Shaping a nanobody against a cohesin domain-containing protein

A site built mostly from beta strands offers a binder few obvious handholds. Here, on a cohesin domain-containing protein from an uncultured Gemmatimonadota bacterium, valines and small residues lie among polar and charged side chains, with acidic loops alongside. A nanobody has to cover the nonpolar patches without stranding the polar groups next to them.

Target sequence: MSITSFWHKTPRLRAARLLLAASVLALGACTDKGDSVAGIPRGAADGLYPQIVVSGAASTADLKLSLLRKPAGVMLGSYQGELSYDPAVLTLEQSSLPAGVEGVVNDEVAGKVRFVASAVEGVGEVPLLSIRFARRGAVDSKSFAVSFEEVSAAEDFTDLTPLVYGGAPAVSVTSR

Starting nanobody: EVQLVESGGGLVQAGGSLRLSCVASGIDFKRKILAWYRQPPGNERDWVATIVHKGTMDADSVKGRFTVSRDNAKNTLYLQMNSLEPEDTATYYCWDFKNKIWGQGTLVTVSS

The predicted pose of the binder on its target:
């Protein structure tokens, strides 16, 4: 099997793109009911939506980064991006990728976490990156940002990067 | 069945350049996330650079000096190393994240 012929034979994400097209109609129906999927704007187009959920106590913050699918069911084969955080009030203590995912999390520069990852069997609707911080001050939704440089489908590595929502991620910060 | 073979290491003066190669066999090369790591004498293996389908990411210690690339037709991963420093002395390994396979390594020695 030639690697060159593999690229030419890689099927587009027909299922994911077809599902995305069909789900545009379905999402329209869902938004008509006033309901929204957490982290996805009401009336949003089909695509992939970054979500940052932060929880913790006075001295800690636990961050989970997700890429929400509209419609659900898209499996990711690879992803690469950068998460920013406020280093004046947060110190990174640990980071991890989900089970079955291999890659690198680079946190050498305070305030910046770069990651690149791949999963042969695909990554579903689980956090793509988890981080524990020591917290020294108040955090809010403006304390975090994320961008994705590359996202590919699991089955054939079709480029899903254009489907990633380019606006601000949904950020939820809950502390006790 | 899966095999990674590094080459291109050697002795070089500080400020010099080397190009390392890693030839892969028995894998679907273009679908893989692949990396270069290095192990300085007496130390753990350190990440150097990763290539994924459309992008690359480099360790801050080598940023601007090293470039990872690949040639899918030749099933080869490259590391172009410029402006070498004595601290770059290490055995360099390529790594296949999915199969968890290392090559045998190629030694780079940078003399001052």
């Amino acid at each position: 099997m030639s690697i060159t012929s593999f690229w030419h034979k890689t099927p587009r994400l027909r299922a994911a793109r077809l599902l995305l097209a069909a789900s545009v109609l379905a999402l329209g129906a869902c938004t008509d009911k006033g309901d929204s999927v957490a982290g996805i704007p009401r009336g949003a187009a089909d695509g992939l939506y970054p979500q940052i959920v932060v929880s913790g106590a006075a001295s800690t913050a636990d961050l989970k980064l997700s890429l929400l699918r509209k419609p659900a069911g898209v499996m990711l084969g690879s992803y690469q991006g950068e998460l920013s955080y406020d280093p004046a009030v947060l110190t990174l203590e640990q980071s991890s990728l989900p089970a079955g995912v291999e890659g690198v999390v680079n946190d050498e520069v305070a305030g910046k976490v770069r990651f690149v990852a791949s999963a042969v069997e695909g990554v579903g609707e689980v956090p793509l990156l988890s981080i524990r911080f020591a917290r020294r001050g108040a955090v809010d939704s403006k304390s975090f940002a994320v961008s994705f440089e590359e996202v590919s489908a699991a089955e054939d590595f079709t480029d899903l990067t254009p489907l990633v929502y380019g606006g601000a991620p949904a950020v939820s910060v809950t502390s006790r | 069945e899966v095999q990674l073979v590094e080459s291109g290491g050697g002795l070089v003066q500080a400020g010099g350049s080397l190009r390392l190669s890693c030839v892969a066999s028995g894998i679907d090369f273009k679908r893989k996330i692949l990396a270069w790591y290095r192990q300085p004498p007496g130390n753990e293996r350190d990440w150097v650079a990763t290539i994924v389908h459309k992008g690359t990411m480099d360790a801050d210690s080598v940023k601007g000096r090293f470039t990872v690339s690949r040639d899918n037709a030749k099933n080869t991963l490259y590391l172009q190393m410029n402006s070498l420093e004595p601290e770059d002395t290490a055995t360099y390994y390529c790594w296949d994240f999915k199969n968890k396979i290392w090559g045998q390594g190629t030694l780079v020695t940078v003399s001052s």

All structures and binding effects below come from computation, and none from measurement. Numbering runs sequentially along each chain and follows no antibody scheme. Every swap is in the nanobody, and each variant is compared with the reference, the best design up to that point.

Variant 1. Swapping isoleucine 33 to leucine in CDR1 and lysine 100 to glutamate in CDR3 is predicted to impair binding. Ile33 lies against the target's Ala117 and Ser118, whereas Leu33, in a shifted pose, meets Glu102, Gly103 and Ser118. Lys100 forms a salt bridge with the target's Glu102, which a like-charged glutamate cannot replace, and the nanobody's Lys54 loses its bridge to the target's Asp159. Either swap could be responsible, and neither is kept.

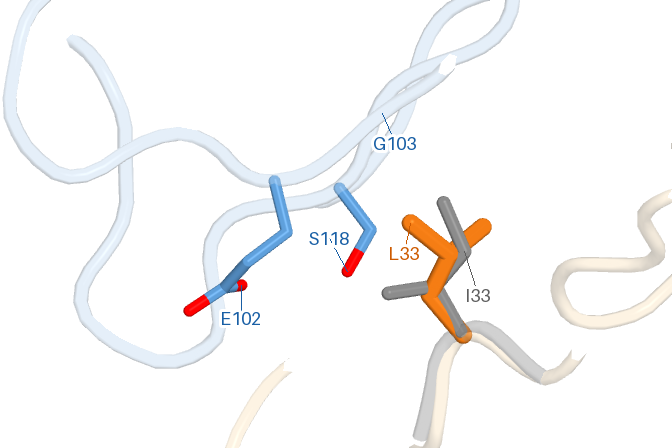
Isoleucine 33 to leucine near the target's Glu102, Gly103 and Ser118, with the old binder laid onto the new pose; old side chains are gray, new ones orange and target residues blue. These views use one predicted model apiece and draw its polar contacts as dashes; a bond that most other predictions lack is treated as absent in the text.

Variant 2. Changing lysine 30 to arginine in CDR1 and valine 52 to tyrosine in CDR2 is predicted to improve binding. Position 30 has no lasting contact either way. Val52 touches only the target's Val116, while Tyr52 also reaches Ser78, Gln80 and Glu150, hydrogen bonding to the last two. A ring tipped with a hydroxyl suits this mixed surface and probably explains the gain, though it is not tested alone. The nanobody's Lys54 trades its Asp159 salt bridge for packing on the target's Phe157 and a hydrogen bond to that residue's backbone. Both swaps enter the reference.

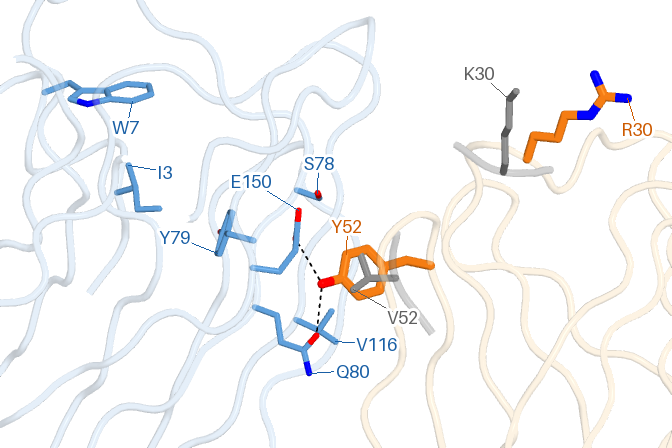
Valine 52 to tyrosine and lysine 30 to arginine, with target residues including Ser78, Gln80, Val116 and Glu150.

Variant 3. Histidine 53 to methionine, in CDR2, is predicted to be strongly deleterious. His53 rests against the target's Phe157, and with methionine the nanobody cannot be placed reliably. A flat, compact ring may suit that aromatic neighbor better than a flexible chain, but there are no new contacts to check this against. His53 stays.

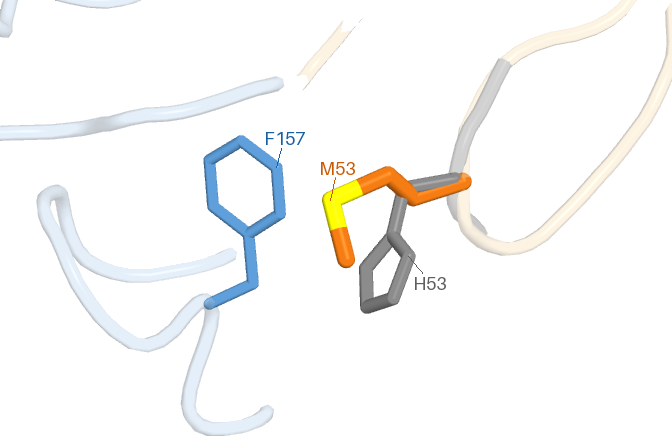
Histidine 53 to methionine beside the target's Phe157, with the variant laid onto the earlier design's pose.

Variant 4. With arginine 31 to tyrosine in CDR1 and lysine 98 to tyrosine in CDR3, the prediction is impaired binding. Tyr31 keeps the arginine's contact with the target's Phe157 but drops its hydrogen bond to the Glu155 backbone. Lys98 lies against the target's Glu102, while Tyr98 touches Val120. Removing positive charge beside an acidic surface might cost something, as might two bulky rings, but the effects cannot be separated. The reference is unchanged.

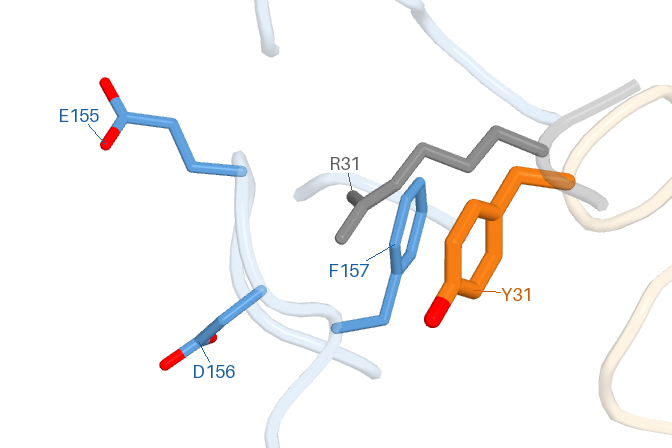
Arginine 31 to tyrosine, with the target's Glu155, Asp156 and Phe157.

Variant 5. Isoleucine 33 to leucine, this time alone, is predicted to impair binding severely. In the current reference Ile33 sits against the target's Glu102, Ala117 and Ser118, whereas Leu33 only grazes that area. The nanobody also loses the hydrogen bonds from Arg31 to Glu155, Tyr52 to Glu150 and Lys54 to Phe157, and a regained Lys100 salt bridge with the target's Glu102 does not compensate. Since the two side chains are isomers, shape is the likely issue. Leucine is rejected.

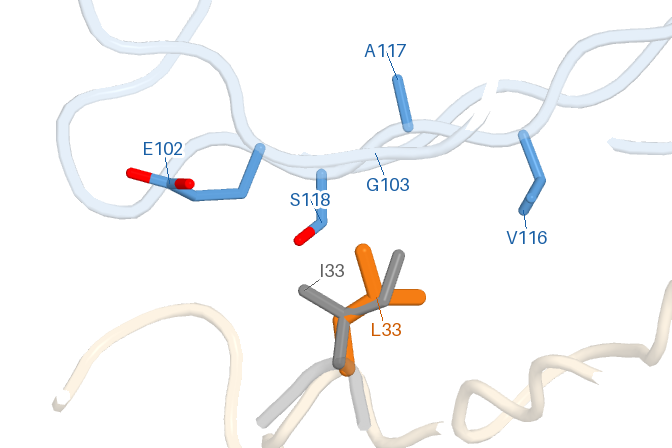
Isoleucine 33 to leucine among the target's Glu102, Gly103, Val116, Ala117 and Ser118.

Variant 6. Pairing methionine 57 to histidine in CDR2 with phenylalanine 97 to serine in CDR3 is predicted to be highly deleterious. Met57 normally covers the target's Val104, Arg114, Phe115 and Val116, and Phe97 covers Glu102, Gly103 and Val104. The variant yields no trustworthy pose. Making both residues polar plausibly strips the nonpolar cover from around Val104, although the share of each is unknown. Both swaps are dropped.

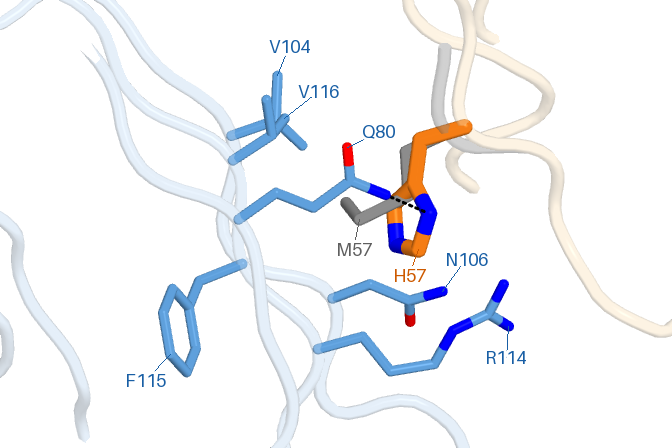
Methionine 57 to histidine, with target residues including Val104, Arg114, Phe115 and Val116.

Variant 7. For isoleucine 33 to leucine combined with alanine 59 to isoleucine in CDR2, a large impairment of binding is predicted. Ala59 only brushes the target's Glu108 and Arg114, and the variant's placement is too uncertain to show what replaces those contacts. Leu33 is already costly alone, so this says little about Ile59 except that it offers no rescue. The reference stands.

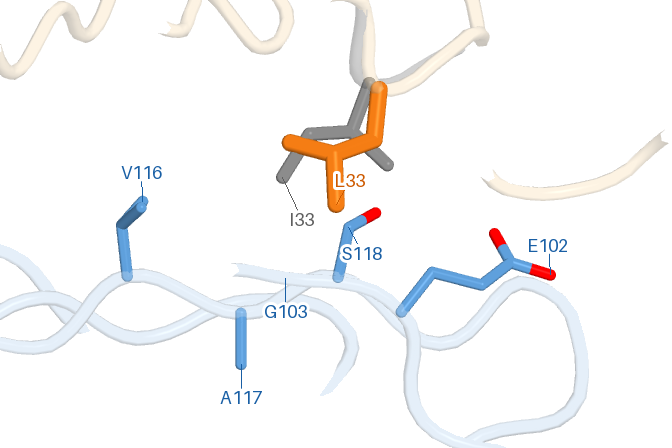
Isoleucine 33 to leucine near the target's Glu102, Ala117 and Ser118, with the variant laid onto the earlier design's pose.

Variant 8. Arginine 31 to methionine is predicted to be beneficial. Met31 retains the contact with the target's Phe157 and gives up the hydrogen bond to the Glu155 backbone, so that bond is evidently dispensable. A flexible, uncharged chain may settle against the ring without the cost of partly burying a charge. Elsewhere, the nanobody's Asp60 gains contact with the target's Val109, and Tyr52 packs less against Gln80. Met31 joins the reference.

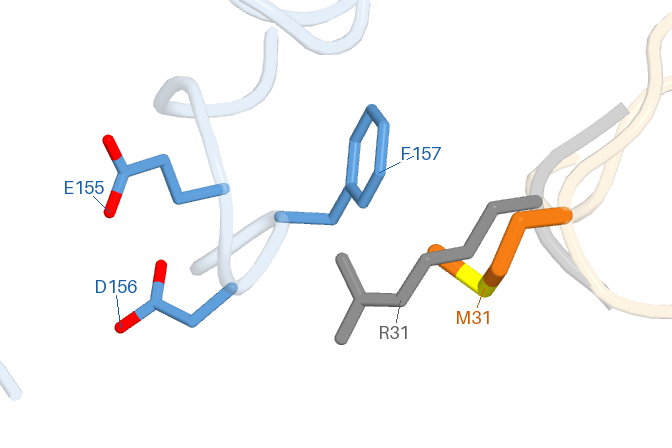
Arginine 31 to methionine, with the target's Glu155, Asp156 and Phe157.

Variant 9. Together, aspartate 58 to tyrosine in CDR2 and phenylalanine 97 to glycine are predicted to impair binding sharply. Position 58 keeps its hydrogen bond to the target's Arg114, which uses the nanobody's backbone. Gly97, with no side chain, scarcely reaches Glu102 and Gly103 and leaves Val104 altogether. The nanobody's Met57 loses the target's Val104 too, and Thr50 loses Val116. The missing ring is the likelier cause, though Tyr58 is not cleared. Neither is retained.

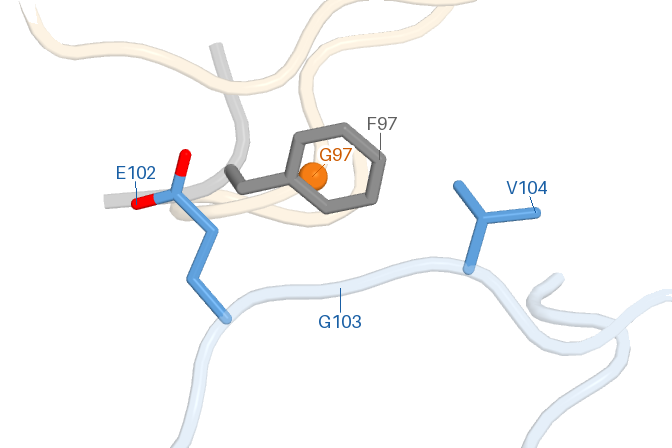
Phenylalanine 97 to glycine, with the target's Glu102, Gly103 and Val104.

Variant 10. Swapping phenylalanine 29 to isoleucine and isoleucine 33 to methionine, both in CDR1, is predicted to improve binding. Neither residue at 29 has a persistent target contact. Ile33 by now touches the target's Glu102 and Ser118, and Met33 adds Gly103 and Ala117. A long, unbranched chain can probably lie along these small residues in a way that leucine and isoleucine cannot, though an indirect effect of Ile29 on the loop remains possible. This pair is carried forward.

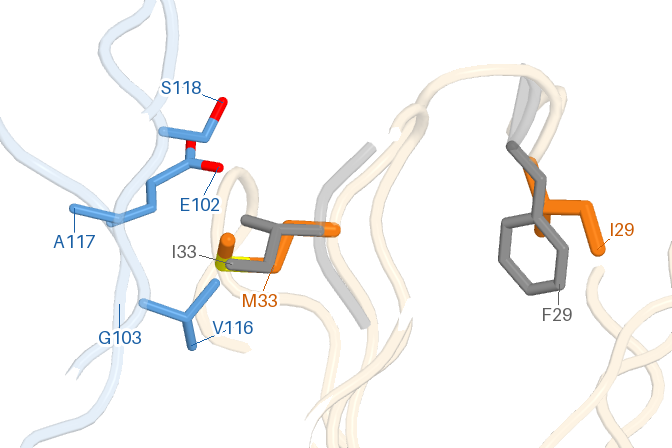
Isoleucine 33 to methionine and phenylalanine 29 to isoleucine, with the target's Glu102, Gly103, Val116, Ala117 and Ser118.

Variant 11. Methionine 33 to proline plus phenylalanine 97 to tyrosine is predicted to be very deleterious. The original residues share the target's Glu102 and Gly103, and changing both leaves no dependable pose. Proline shortens the side chain and constrains the backbone, while tyrosine may push a hydroxyl into a close fit. Either could matter, and both are discarded.

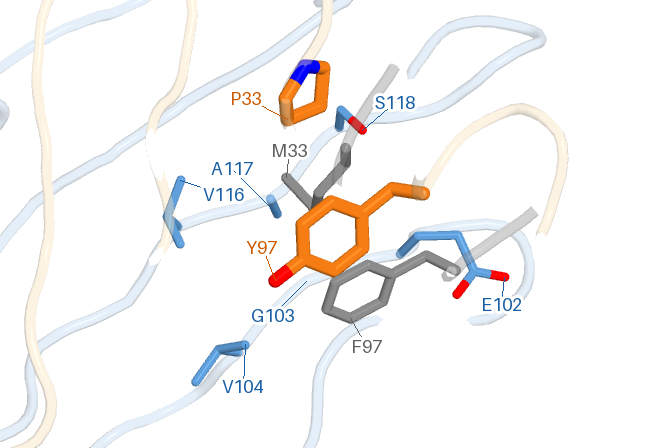
Phenylalanine 97 to tyrosine and methionine 33 to proline, with target residues including Glu102, Gly103, Val104 and Ser118.

Variant 12. Binding is predicted to be greatly impaired by methionine 33 to serine with histidine 53 to tryptophan. Ser33 hydrogen bonds to the target's Ser118 but gives up the methionine's broad packing. Trp53 keeps the target's Phe157, adds Ser78 and Ser152, and hydrogen bonds to Ser78, yet the neighboring Lys54 loses its hold on Phe157. The new hydrogen bonds apparently do not pay for what is lost. Met33 and His53 remain.

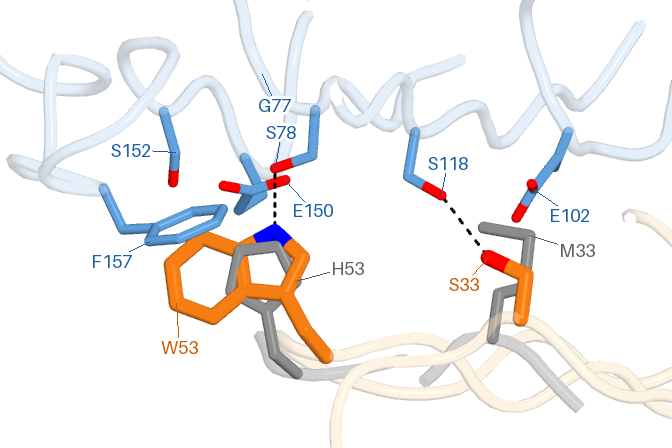
Methionine 33 to serine and histidine 53 to tryptophan, with target residues including Ser78, Ser118, Ser152 and Phe157.

Variant 13. In CDR2, threonine 56 to proline with alanine 59 to leucine is predicted to be strongly deleterious. The backbone of Thr56 hydrogen bonds to the target's Gln80, and proline, which lacks an amide hydrogen and restricts the chain, loses that contact. Leu59 merely skims the target's Asn106 and Glu108, gaining nothing over alanine. The nanobody's Lys54 also comes away from Phe157, so a distorted loop is a reasonable guess. The pair is not kept.

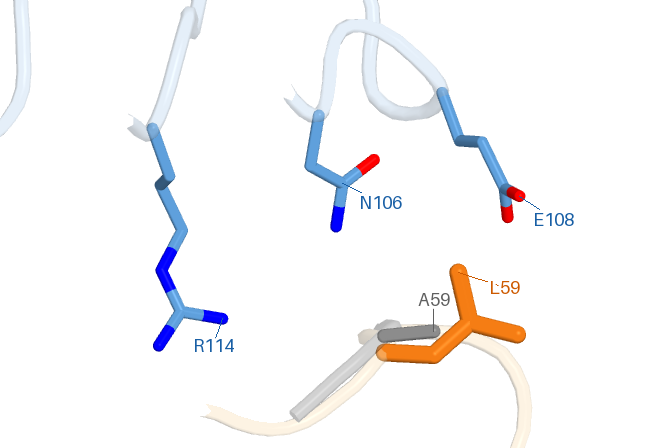
Alanine 59 to leucine, with the target's Asn106, Glu108 and Arg114.

Variant 14. Alanine 59 to glycine is predicted to be neutral. Alanine lightly touches the target's Asn106, Glu108 and Arg114, and glycine still grazes the last two, so the methyl group seems to contribute little. The nanobody's Asp60 loses a salt bridge with the target's Lys112, and Ser61 a backbone hydrogen bond to Glu108, without evident penalty. The reference keeps Ala59.

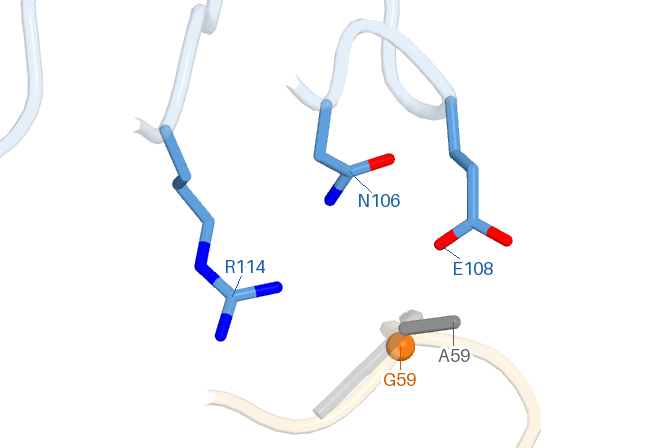
Alanine 59 to glycine, with the target's Asn106, Glu108 and Arg114.

Variant 15. Threonine 50 to glutamine, in CDR2, is predicted to impair binding substantially. Thr50 sits on the target's Val116, and Gln50 extends to Val104 as well. The extra reach may put a polar amide between valines that cannot hydrogen bond with its tip. It may also crowd the nanobody's Met57, which shares those valines and loses contact with the target's Gln80. Thr50 stays.

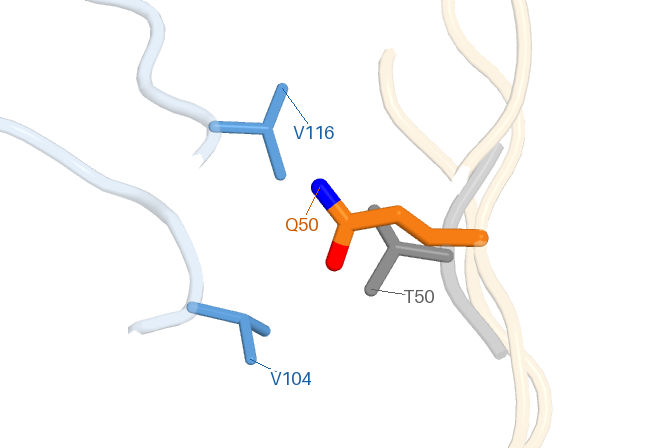
Threonine 50 to glutamine, with the target's Val104 and Val116.

Variant 16. The combination of lysine 54 to arginine and methionine 57 to phenylalanine is predicted to be deleterious. Arg54 leaves the target's Phe157, forming salt bridges with Glu150 and Asp159 and a hydrogen bond to Ser152. Phe57 keeps all the methionine's partners and adds the target's Asn106. The interface looks richer, so the contacts alone do not explain the result. Neither swap is adopted.

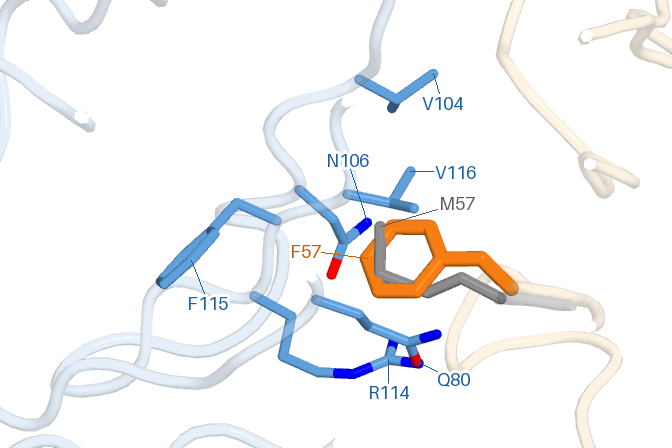
Methionine 57 to phenylalanine, with the target's Gln80, Val104, Asn106, Arg114, Phe115 and Val116.

Variant 17. On its own, lysine 54 to arginine is predicted to leave binding about the same. Arg54 again bridges to the target's Glu150 and Asp159 and bonds to Ser152, this time keeping the hydrogen bond to the Phe157 backbone. Exposed salt bridges often gain little over contact with water, which may be the case here. The result points to Phe57 as the liability in variant 16, perhaps because a rigid ring adapts less well than methionine. Lys54 is retained.

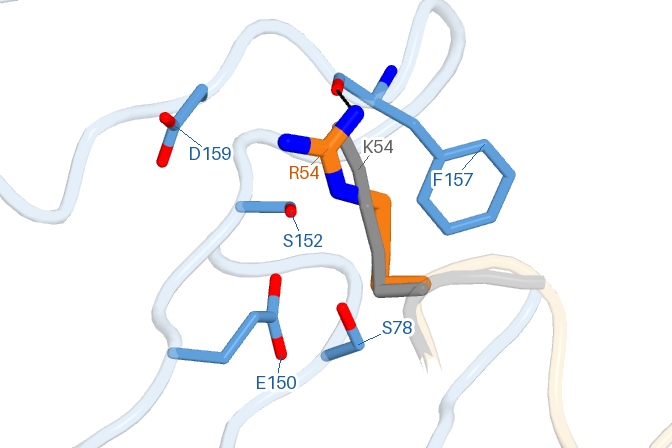
Lysine 54 to arginine, with the target's Ser78, Glu150, Ser152, Phe157 and Asp159.

The best design overall is variant 10, carrying Ile29, Arg30, Met31, Met33 and Tyr52. It has a confidently modelled interface and is predicted to bind far better than the starting nanobody.

Final nanobody: EVQLVESGGGLVQAGGSLRLSCVASGIDIRMKMLAWYRQPPGNERDWVATIYHKGTMDADSVKGRFTVSRDNAKNTLYLQMNSLEPEDTATYYCWDFKNKIWGQGTLVTVSS

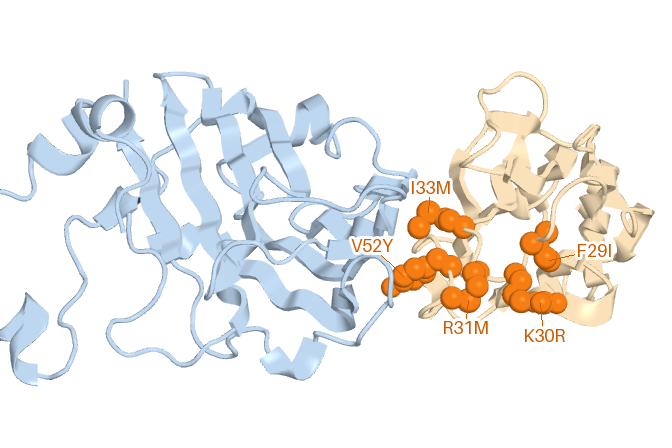
The whole final complex, with the target pale blue, the nanobody pale orange and side chains that differ from the start as orange spheres.

The predictions favor close, mostly nonpolar coverage of the target's strands around Gly103, Val104 and Val116. On the nanobody, that means flexible methionines at 33 and 57, phenylalanine at 97 and a compact threonine at 50, with framework Trp47 alongside. Tyrosine suits position 52, where it spans from the target's Val116 to the polar Gln80 and Glu150. Against the target's Phe157, the preferred partners are methionine at 31 and histidine at 53, while 54 accepts lysine or arginine. The nanobody's backbone at 56 and 58 bonds to the target's Gln80 and Arg114, and alanine or glycine is enough at 59.

The clearest swaps to avoid are leucine at 33, methionine at 53 and glutamine at 50, each predicted to be very costly alone. Replacing Met57 or Phe97, or putting proline at 33 or 56, also looks unfavorable, though only tested in pairs. In these models, extra contacts and salt bridges are no guarantee of improvement, and a side chain's fit to the local surface appears to matter more.